The site on alkaline shock protein 23 posed a problem of mixed chemistry. Its helices presented valine, isoleucine, leucine and methionine side chains alongside glutamates, a lysine and a histidine, so a binder had to cover nonpolar surface while accommodating groups that are costly to strip of water. The starting binder was a helical miniprotein of 79 residues.

Target sequence: MVNVADYTNKNLGKVEIAPEVLSVIAIIATSEAEGISGHFADLKNTNLEKINHKNFNKLLKIDAKEEGINIDVYCSLKHGTKISKAASNIQSAIFNSIKTMTAIELNQINVHITHITVEK

Starting binder sequence: PDFPPEQLRFLLDAFKRGAFREYRRPALYLLFAMTKDRERFVRELEEAIEELKEEAEDEEEEEMVRELEEVLEEIRRAA

Co-folded model of the target and the binder:
């Protein structure tokens, strides 16, 4: 469980959020990014039979440390995507989505572009 | 990995505020796949949807509730 009060600038007592909820928020924010490919892109047109959460086990990592919560995302981009712009957009999407939904301000969001895919 | 289903209401409240508009289905599918106690997930999701249905105040919220009811039905068939 992640205690929201530990990662906000308010002393509100104890509110807890499951790491699975944080993971889903970050996965969806990444899936929405322009230029995204691979498993994150597949979510847009998925269904219950196709969904496999294990595909994301090594693609999204959440680490709650004393200095804050860090997220590492490993993703691929479509050929022709501006890498630095896409990485920055993914960082902003994850940060803003988690802040808006949970009030948590993430410490670091590390975007690792692992490969480039040809058209899909 | 344990997922406390009572946090479903938190997620559905975010949907009311416009979160994940095109991705509500994938979000719920992922959470269902991550849960150990699928029968409890179904019960908690149903209860949360019923509460939102009673609270729905406009057509957009009613449309969201209809979408969530479709997802619940899909999950029940898969369970």
């Amino acid at each position: 469980m992640v205690n929201v009060a530990d990662y906000t600038n308010k002393n509100l007592g104890k509110v807890e959020i499951a790491p699975e909820v944080l993971s889903v928020i970050a996965i969806i924010a990444t899936s929405e990014a322009e230029g995204i490919s691979g498993h994150f892109a597949d979510l847009k047109n998925t269904n219950l039979e196709k969904i496999n959460h294990k595909n994301f086990n090594k693609l999204l990592k959440i680490d709650a440390k004393e200095e804050g919560i860090n997220i590492d995302v490993y993703c691929s981009l479509k050929h022709g995507t501006k890498i630095s712009k896409a990485a920055s957009n993914i960082q902003s999407a994850i940060f803003n989505s988690i802040k808006t939904m949970t009030a948590i301000e993430l410490n670091q969001i590390n975007v690792h572009i692992t490969h480039i895919t040809v058209e899909k | 990995p344990d997922f406390p289903p009572e946090q479903l209401r938190f997620l559905l409240d975010a949907f009311k505020r416009g979160a994940f508009r095109e991705y509500r289905r994938p979000a719920l599918y992922l959470l269902f796949a991550m849960t150990k106690d699928r029968e409890r997930f179904v019960r908690e999701l149903e209860e949360a949807i019923e509460e939102l249905k009673e609270e729905a105040e406009d057509e957009e919220e009613e449309e969201m509730v209809r979408e969530l009811e479709e997802v619940l039905e899909e999950i029940r068939r898969a369970a």

All structures and effects on binding were computed, and none was tested experimentally. In each round, replacements were made in the best design so far, termed the reference, and the variant was compared with it.

## Round 1: Tyr23Glu/Ala78Tyr

With Tyr23Glu/Ala78Tyr on the binder, predicted binding went down relative to the starting design. Tyr23, in a binder loop, had lain against target Ile28, Ser31, Glu32 and Lys44. Glutamate retained only Ile28 and Glu32, placing its negative charge near that of Glu32. In binder helix 4, Tyr78 gained a hydrogen bond to target Glu49. Repulsion and lost packing may have outweighed this gain, although the replacements were not separated.

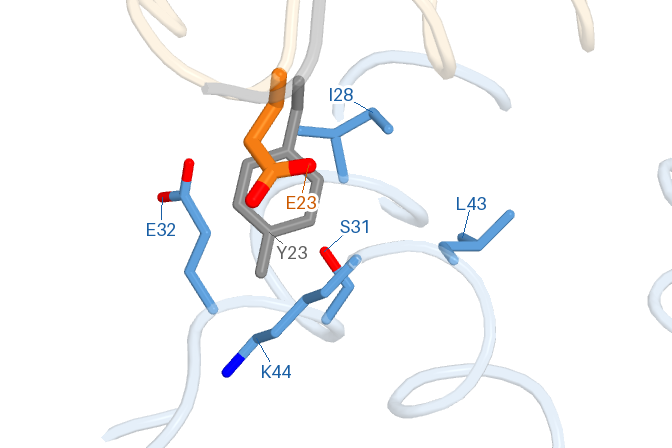
Tyr23Glu near target Ile28, Ser31, Glu32 and Lys44, with the old side chain gray, the new one orange and target residues blue. The close-ups each come from a single predicted structure, whose polar contacts are dashed; only those that persist from model to model count as bonds in the text.

## Round 2: Ala19Phe

The binder was changed by Ala19Phe, and an enhancement of predicted binding followed. Alanine at this loop position had touched only target Met101, whereas phenylalanine also reached Thr100. The ring probably buried more nonpolar surface, even though binder Ala14 lost contact with Met101. This variant became the reference.

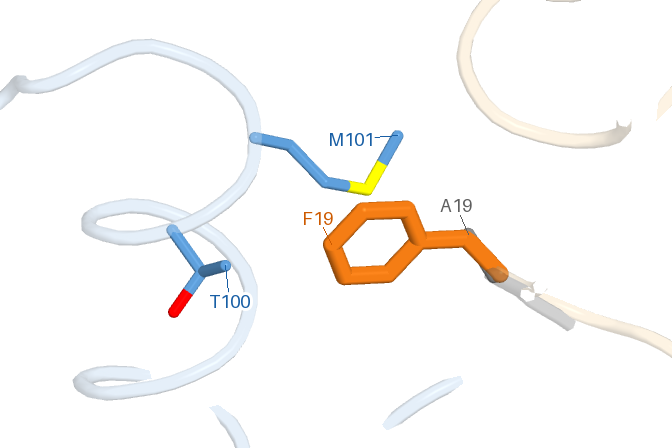
Ala19Phe beside target Thr100 and Met101.

## Round 3: Ala33Ser

When Ala33Ser was introduced, the computed verdict was impaired binding. Ala33, in binder helix 2, had rested against target His53. Serine formed hydrogen bonds with that histidine and touched target Asn52, but the salt bridge from binder Glu22 to target Lys44 disappeared, as did the contact of binder Met34 with target Val24. The new bonds apparently did not compensate in this background.

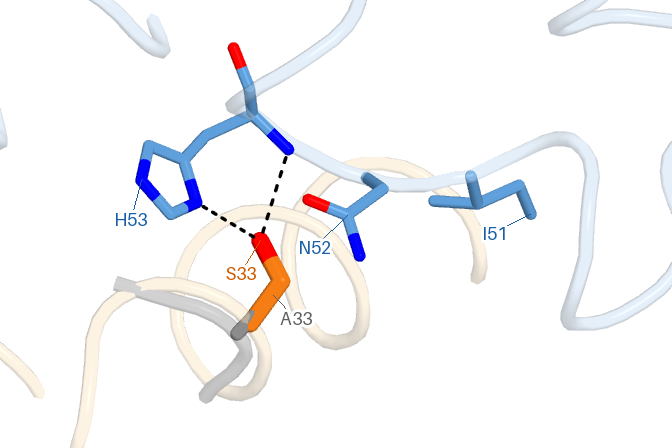
Ala33Ser with target Ile51, Asn52 and His53.

## Round 4: Pro26Arg

The Pro26Arg variant was predicted to perform far worse against the target than the reference. Proline, early in binder helix 2, had contacted target Leu43 and Thr46. Arginine formed hydrogen bonds to the target backbone at Leu43, Lys44 and Thr46, while binder Glu22 lost its salt bridge. A long, flexible cation beside target Lys44 may have been a poor substitute for a compact, rigid ring.

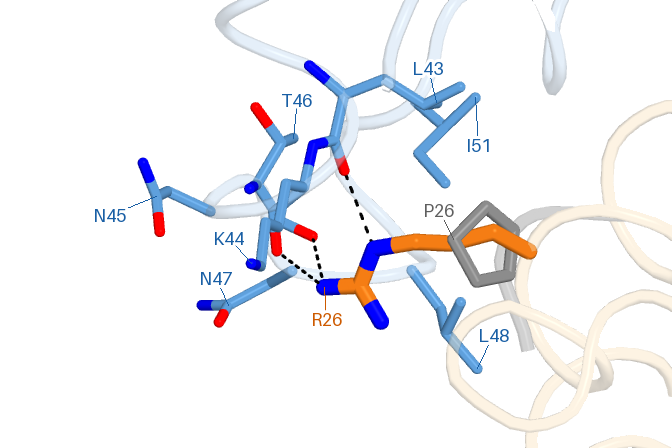
Pro26Arg alongside target Leu43 to Leu48 and Ile51.

## Round 5: Pro26Arg/Ala33Ser

Pro26Arg/Ala33Ser likely disfavored complex formation, according to the prediction. As in the single variants, arginine bonded to the target backbone around Lys44 and serine to target His53, where proline and alanine had offered only packing. The binder's Glu22 salt bridge was again lost. The penalty was milder than for Pro26Arg alone, a difference that the contacts did not clearly explain.

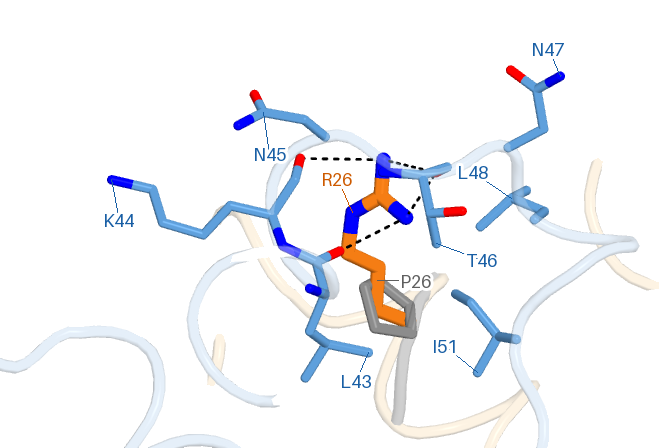
Pro26Arg in the double variant, with target Leu43 to Leu48 and Ile51.

## Round 6: Phe20Leu

The modelled affinity of the Phe20Leu variant probably sank below that of the reference. From the binder loop, Phe20 had reached target Ile25, Ile28 and Met101. Leucine no longer touched Ile25, suggesting that this hydrophobic patch required reach as well as nonpolar character. The reference still carried only Ala19Phe.

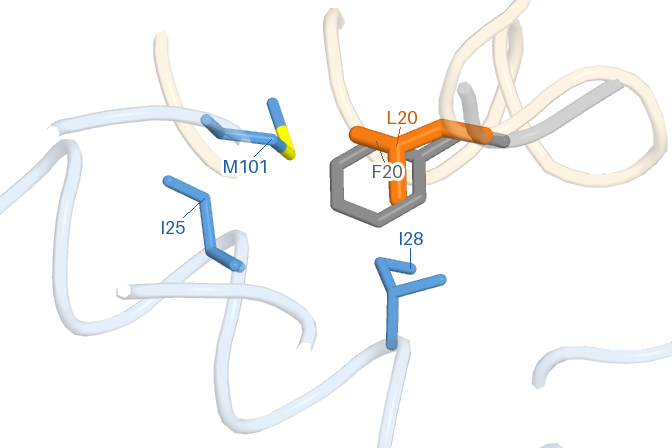
Phe20Leu facing target Ile25, Ile28 and Met101.

## Round 7: Phe19Leu/Ala33Leu

With Phe19Leu/Ala33Leu on the binder, predicted binding stayed about flat. Leu19 preserved the phenylalanine's contacts with target Thr100 and Met101, and Leu33 touched target Ile51 in addition to His53. An aromatic ring thus seemed dispensable at position 19, although opposing effects could have cancelled. Neither replacement was carried forward.

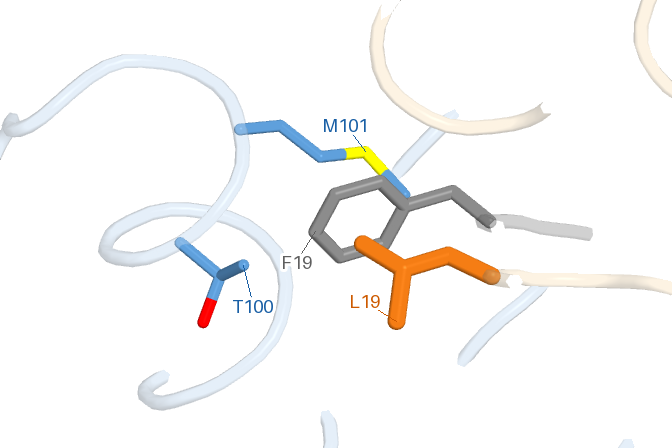
Phe19Leu beside target Thr100 and Met101.

## Round 8: Leu30Ala

The binder was changed by Leu30Ala, and a large impairment of predicted binding followed. Leu30 had projected from binder helix 2 into a cluster of target Val24, Leu43, Ile51, His53 and Phe56. Alanine merely grazed Val24 and Ile51, probably leaving a central hydrophobic pocket unfilled.

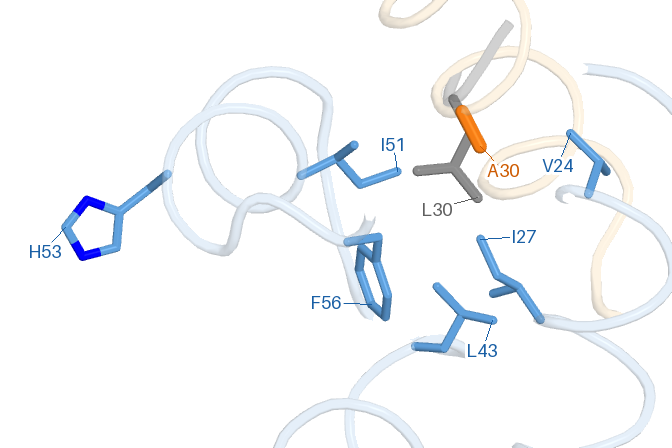
Leu30Ala among target Val24, Ile27, Leu43, Ile51, His53 and Phe56.

## Round 9: Phe10Ile

When Phe10Ile was introduced, the computed verdict was improved binding. In binder helix 1, isoleucine kept the contacts with target Ile17 and Val21 but gave up those with Met101 and Thr102. Meanwhile, binder Leu11, Ala14 and Phe20 gained contacts with target Val24, Met101 and Glu32, respectively. The smaller side chain may have let its neighbors settle closer. Phe10Ile joined Ala19Phe in the reference.

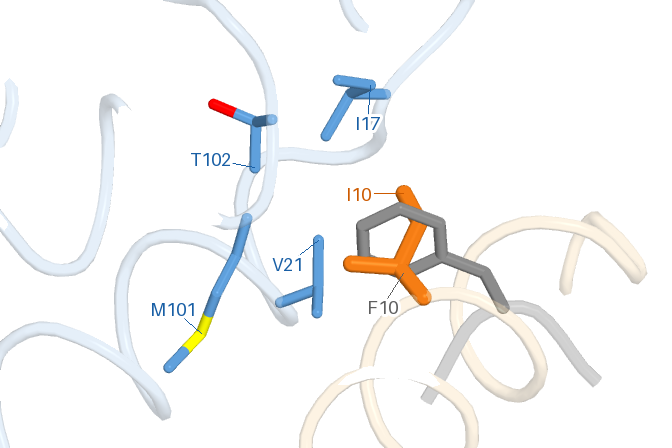
Phe10Ile with target Ile17, Val21, Met101 and Thr102.

## Round 10: Leu30Ile

The Leu30Ile variant was predicted to perform far worse than the new reference. Isoleucine retained target Leu43 and touched target Val24 and Ile27, but lost the leucine's contacts with Ile51, His53 and Phe56. Because these side chains are isomers, shape was the likely cause, with branching closer to the backbone leaving one side of the pocket uncovered.

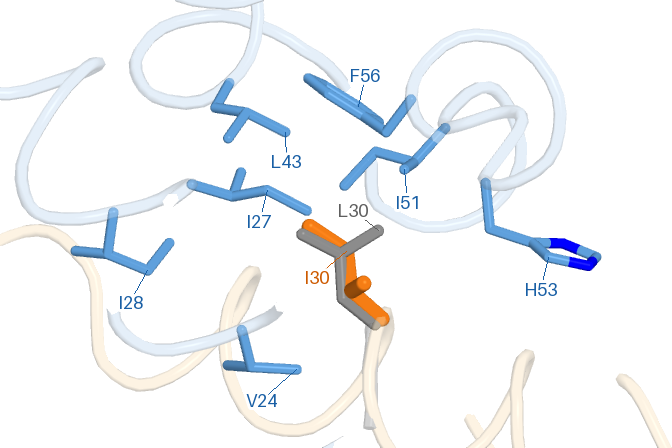
Leu30Ile among target Val24, Ile27, Leu43, Ile51, His53 and Phe56.

## Round 11: Phe20Met/Ala33Phe

Phe20Met/Ala33Phe likely left modelled complex formation unaffected, and was not retained. Met20 lost the ring's contact with target Glu32 but kept Ile28, Met101 and, unlike leucine, Ile25. Phe33 touched only target His53, as alanine had. The result was consistent with a need for reach at position 20, although methionine was not tested alone.

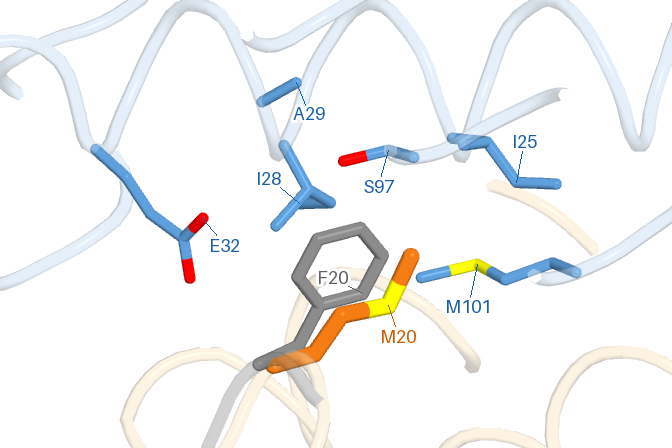
Phe20Met facing target Ile25, Ile28, Glu32 and Met101.

## Round 12: Ala27Ile

The predicted affinity of the Ala27Ile variant fell far below that of the reference. Alanine in binder helix 2 had sat against target Ile28. Isoleucine also reached target Val24, but the binder shifted, and its Ile10 and Leu11 lost their respective contacts with target Val21 and Val24. There was probably too little room for a larger side chain.

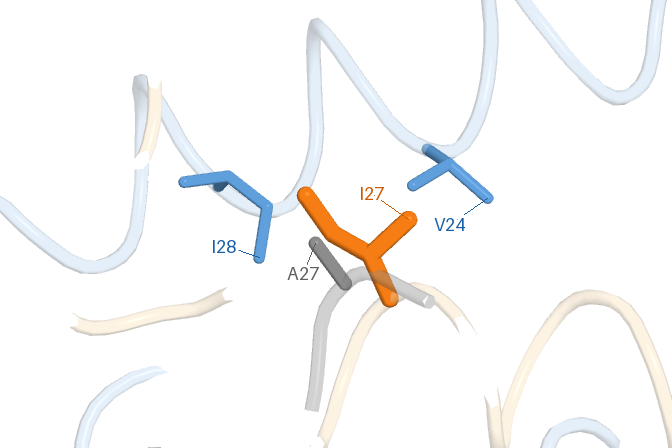
Ala27Ile opposite target Val24 and Ile28.

## Round 13: Tyr23Gln

With Tyr23Gln on the binder, predicted binding went down. Tyrosine had covered target Ile28, Ser31, Glu32 and Lys44 and formed a hydrogen bond to the Ser31 backbone. Glutamine also bonded to Ser31 but no longer touched Lys44, and the binder's Glu22 salt bridge and Leu11 contact with target Val24 were lost. Together, these losses may have accounted for the decline.

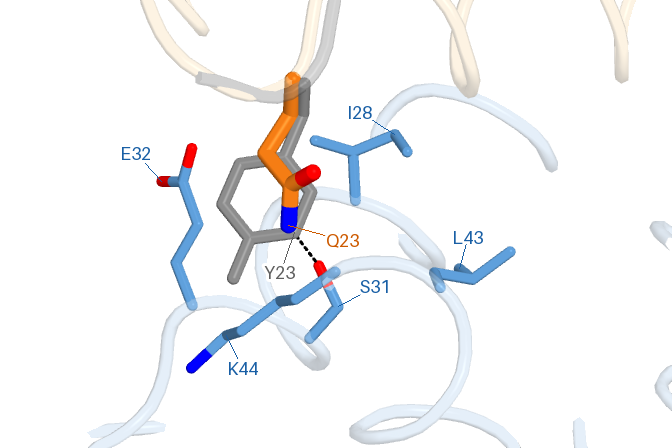
Tyr23Gln near target Ile28, Ser31, Glu32 and Lys44.

## Round 14: Ala27Glu

The binder was changed by Ala27Glu, and a severe impairment of computed binding followed. Like isoleucine, glutamate extended beyond target Ile28 to Val24, displaced the binder and broke contacts made by its Ile10 and Leu11. The shared response to chemically different side chains pointed to crowding, perhaps compounded here by a charge against nonpolar surface.

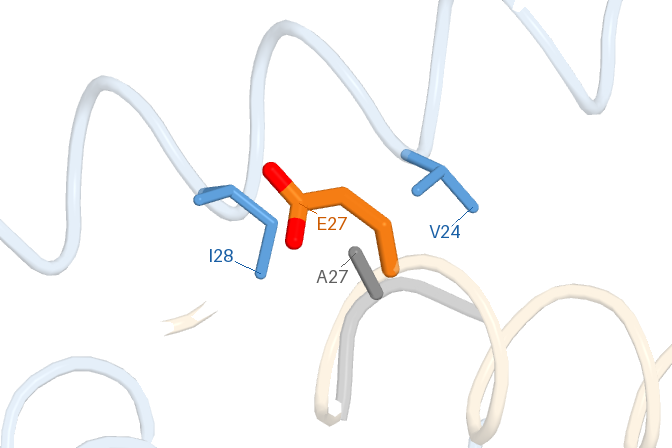
Ala27Glu opposite target Val24 and Ile28.

## Round 15: Arg25Glu

When Arg25Glu was introduced, the computed verdict was essentially no change in binding. Arginine in binder helix 2 had leaned on target Leu48, whereas glutamate made no persistent contact. Tolerance of both this loss and the charge reversal suggested a peripheral position. The reference kept Arg25.

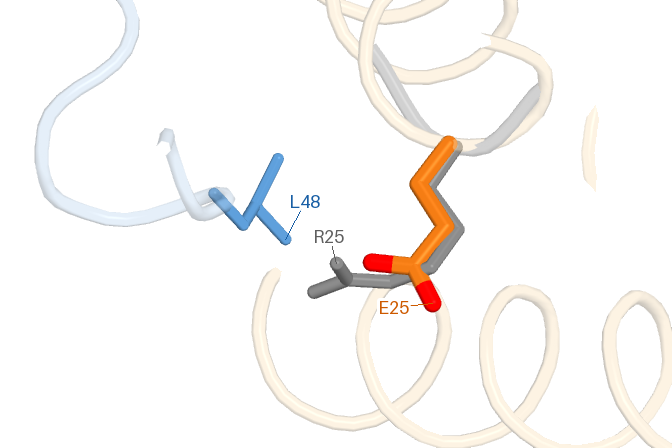
Arg25Glu and target Leu48.

## Round 16: Ala33Ser/Glu67Asp

The Ala33Ser/Glu67Asp variant was predicted to perform better than the reference, and replaced it. Ser33 again exchanged simple packing for hydrogen bonds with target His53 and contact with Asn52. Position 67, in binder helix 4, had no lasting target contact before or after. Elsewhere, binder Phe3 gained target Ala18 and Glu20, and binder Gln7 bonded to the backbone of target Glu16.

Unlike in round 3, the binder's Glu22 salt bridge survived, which may have helped. However, both Ile10 and Asp67 were now present, so the gain could not be assigned to either new replacement alone.

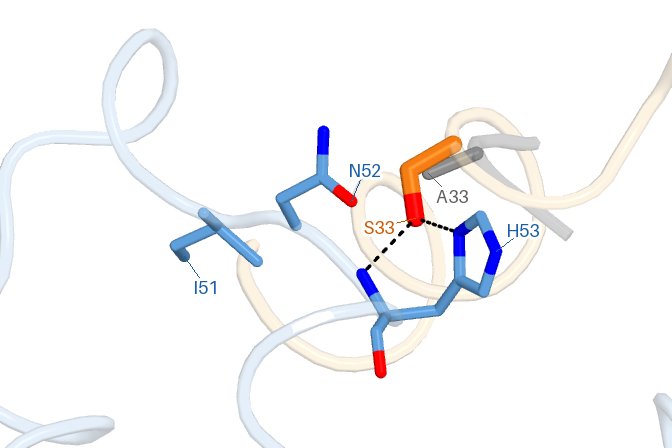
Ala33Ser in the double variant, with target Ile51, Asn52 and His53.

## Round 17: Phe20Ile

Phe20Ile was predicted to strongly disfavor complex formation. Isoleucine lost the ring's contacts with target Ile25, Ile28 and Met101 and only brushed Glu32, while binder Phe19 lost target Thr100. Across the variants at position 20, outcomes tracked coverage of this patch, which methionine largely preserved, leucine reduced and isoleucine abandoned.

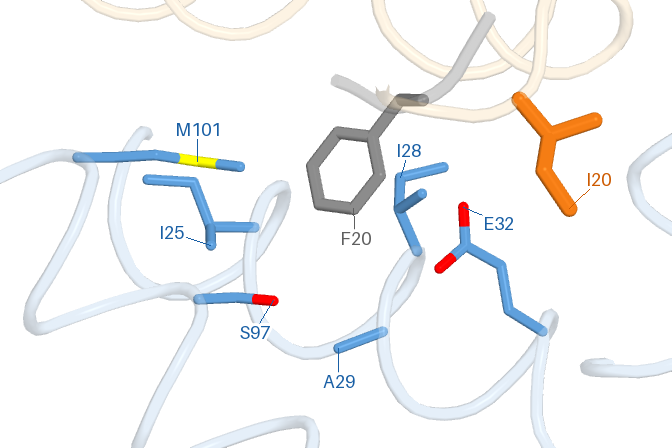
Phe20Ile facing target Ile25, Ile28, Glu32 and Met101.

## Round 18: Tyr23Gln

On the updated background, the Tyr23Gln variant's predicted affinity stayed about level with the reference. Glutamine again bonded to target Ser31 and gave up the tyrosine's contact with Lys44, and binder Glu22 lost its salt bridge. Binder Leu11 kept target Val24 this time, but the contacts at position 23 did not explain the difference from round 13. Tyr23 was retained.

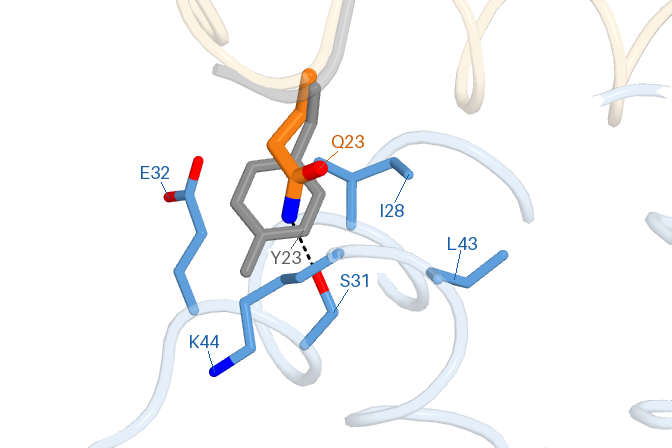
Tyr23Gln with target Ile28, Ser31, Glu32, Leu43 and Lys44.

## Round 19: Glu22Arg/Pro26Arg

With Glu22Arg/Pro26Arg on the binder, predicted binding dropped sharply. Arg22, in the binder loop, forfeited the glutamate's salt bridge to target Lys44 and found no stable partner. Arg26 again bonded to the target backbone, where proline had only lightly touched Leu43, Leu48 and Ile51. Added positive charge near Lys44 was plausibly unfavorable, but Pro26Arg had been very costly alone, so the share due to Glu22Arg remained unknown.

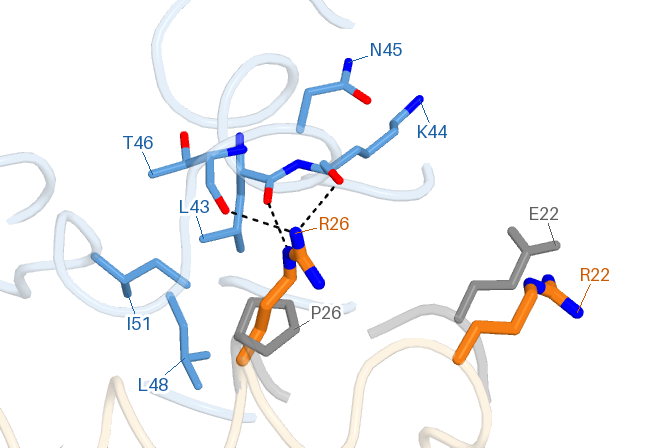
Pro26Arg and Glu22Arg with target Leu43, Lys44, Thr46, Leu48 and Ile51.

## The final design and the preferences of the site

The best design was that of round 16. It carried Phe10Ile/Ala19Phe/Ala33Ser/Glu67Asp and was predicted to bind far better than the start, through a confidently modelled interface.

Final binder sequence: PDFPPEQLRILLDAFKRGFFREYRRPALYLLFSMTKDRERFVRELEEAIEELKEEAEDEEEEEMVRDLEEVLEEIRRAA

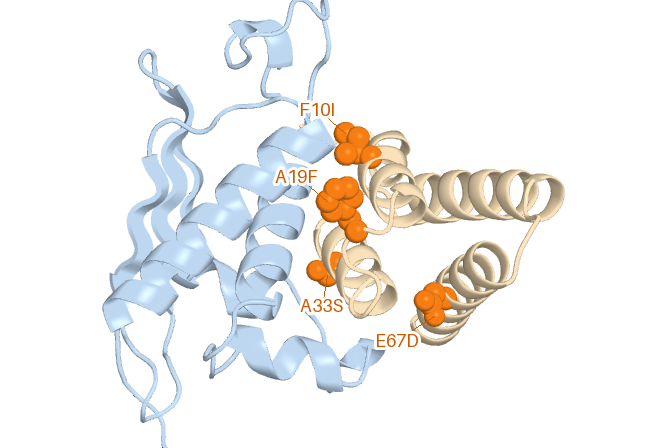
The final complex, with the target pale blue, the binder pale orange and side chains that differ from the start as orange spheres.

The predictions favored a closely fitted hydrophobic center. On the binder, this meant leucine at position 30 to reach target Ile51, His53 and Phe56, and phenylalanine, or possibly methionine, at 20 to span target Ile25, Ile28 and Met101. It also meant a small alanine at 27 against target Ile28, a large nonpolar side chain at 19 over target Thr100 and Met101, and isoleucine rather than phenylalanine at 10.

Polar preferences depended more on context. Binder Ser33, beside target His53, was favored only in the company of Ile10 and Asp67. Tyrosine at binder position 23 was never bettered, though glutamine matched it in one background, and the final design kept Glu22 paired with target Lys44.

The predictions argued against shorter or beta-branched side chains at binder positions 20 and 30, added bulk at 27, arginine in place of Pro26 and, less certainly, negative charge beside target Glu32. At this site, additional hydrogen bonds were a less reliable guide to predicted binding than the fit of nonpolar side chains.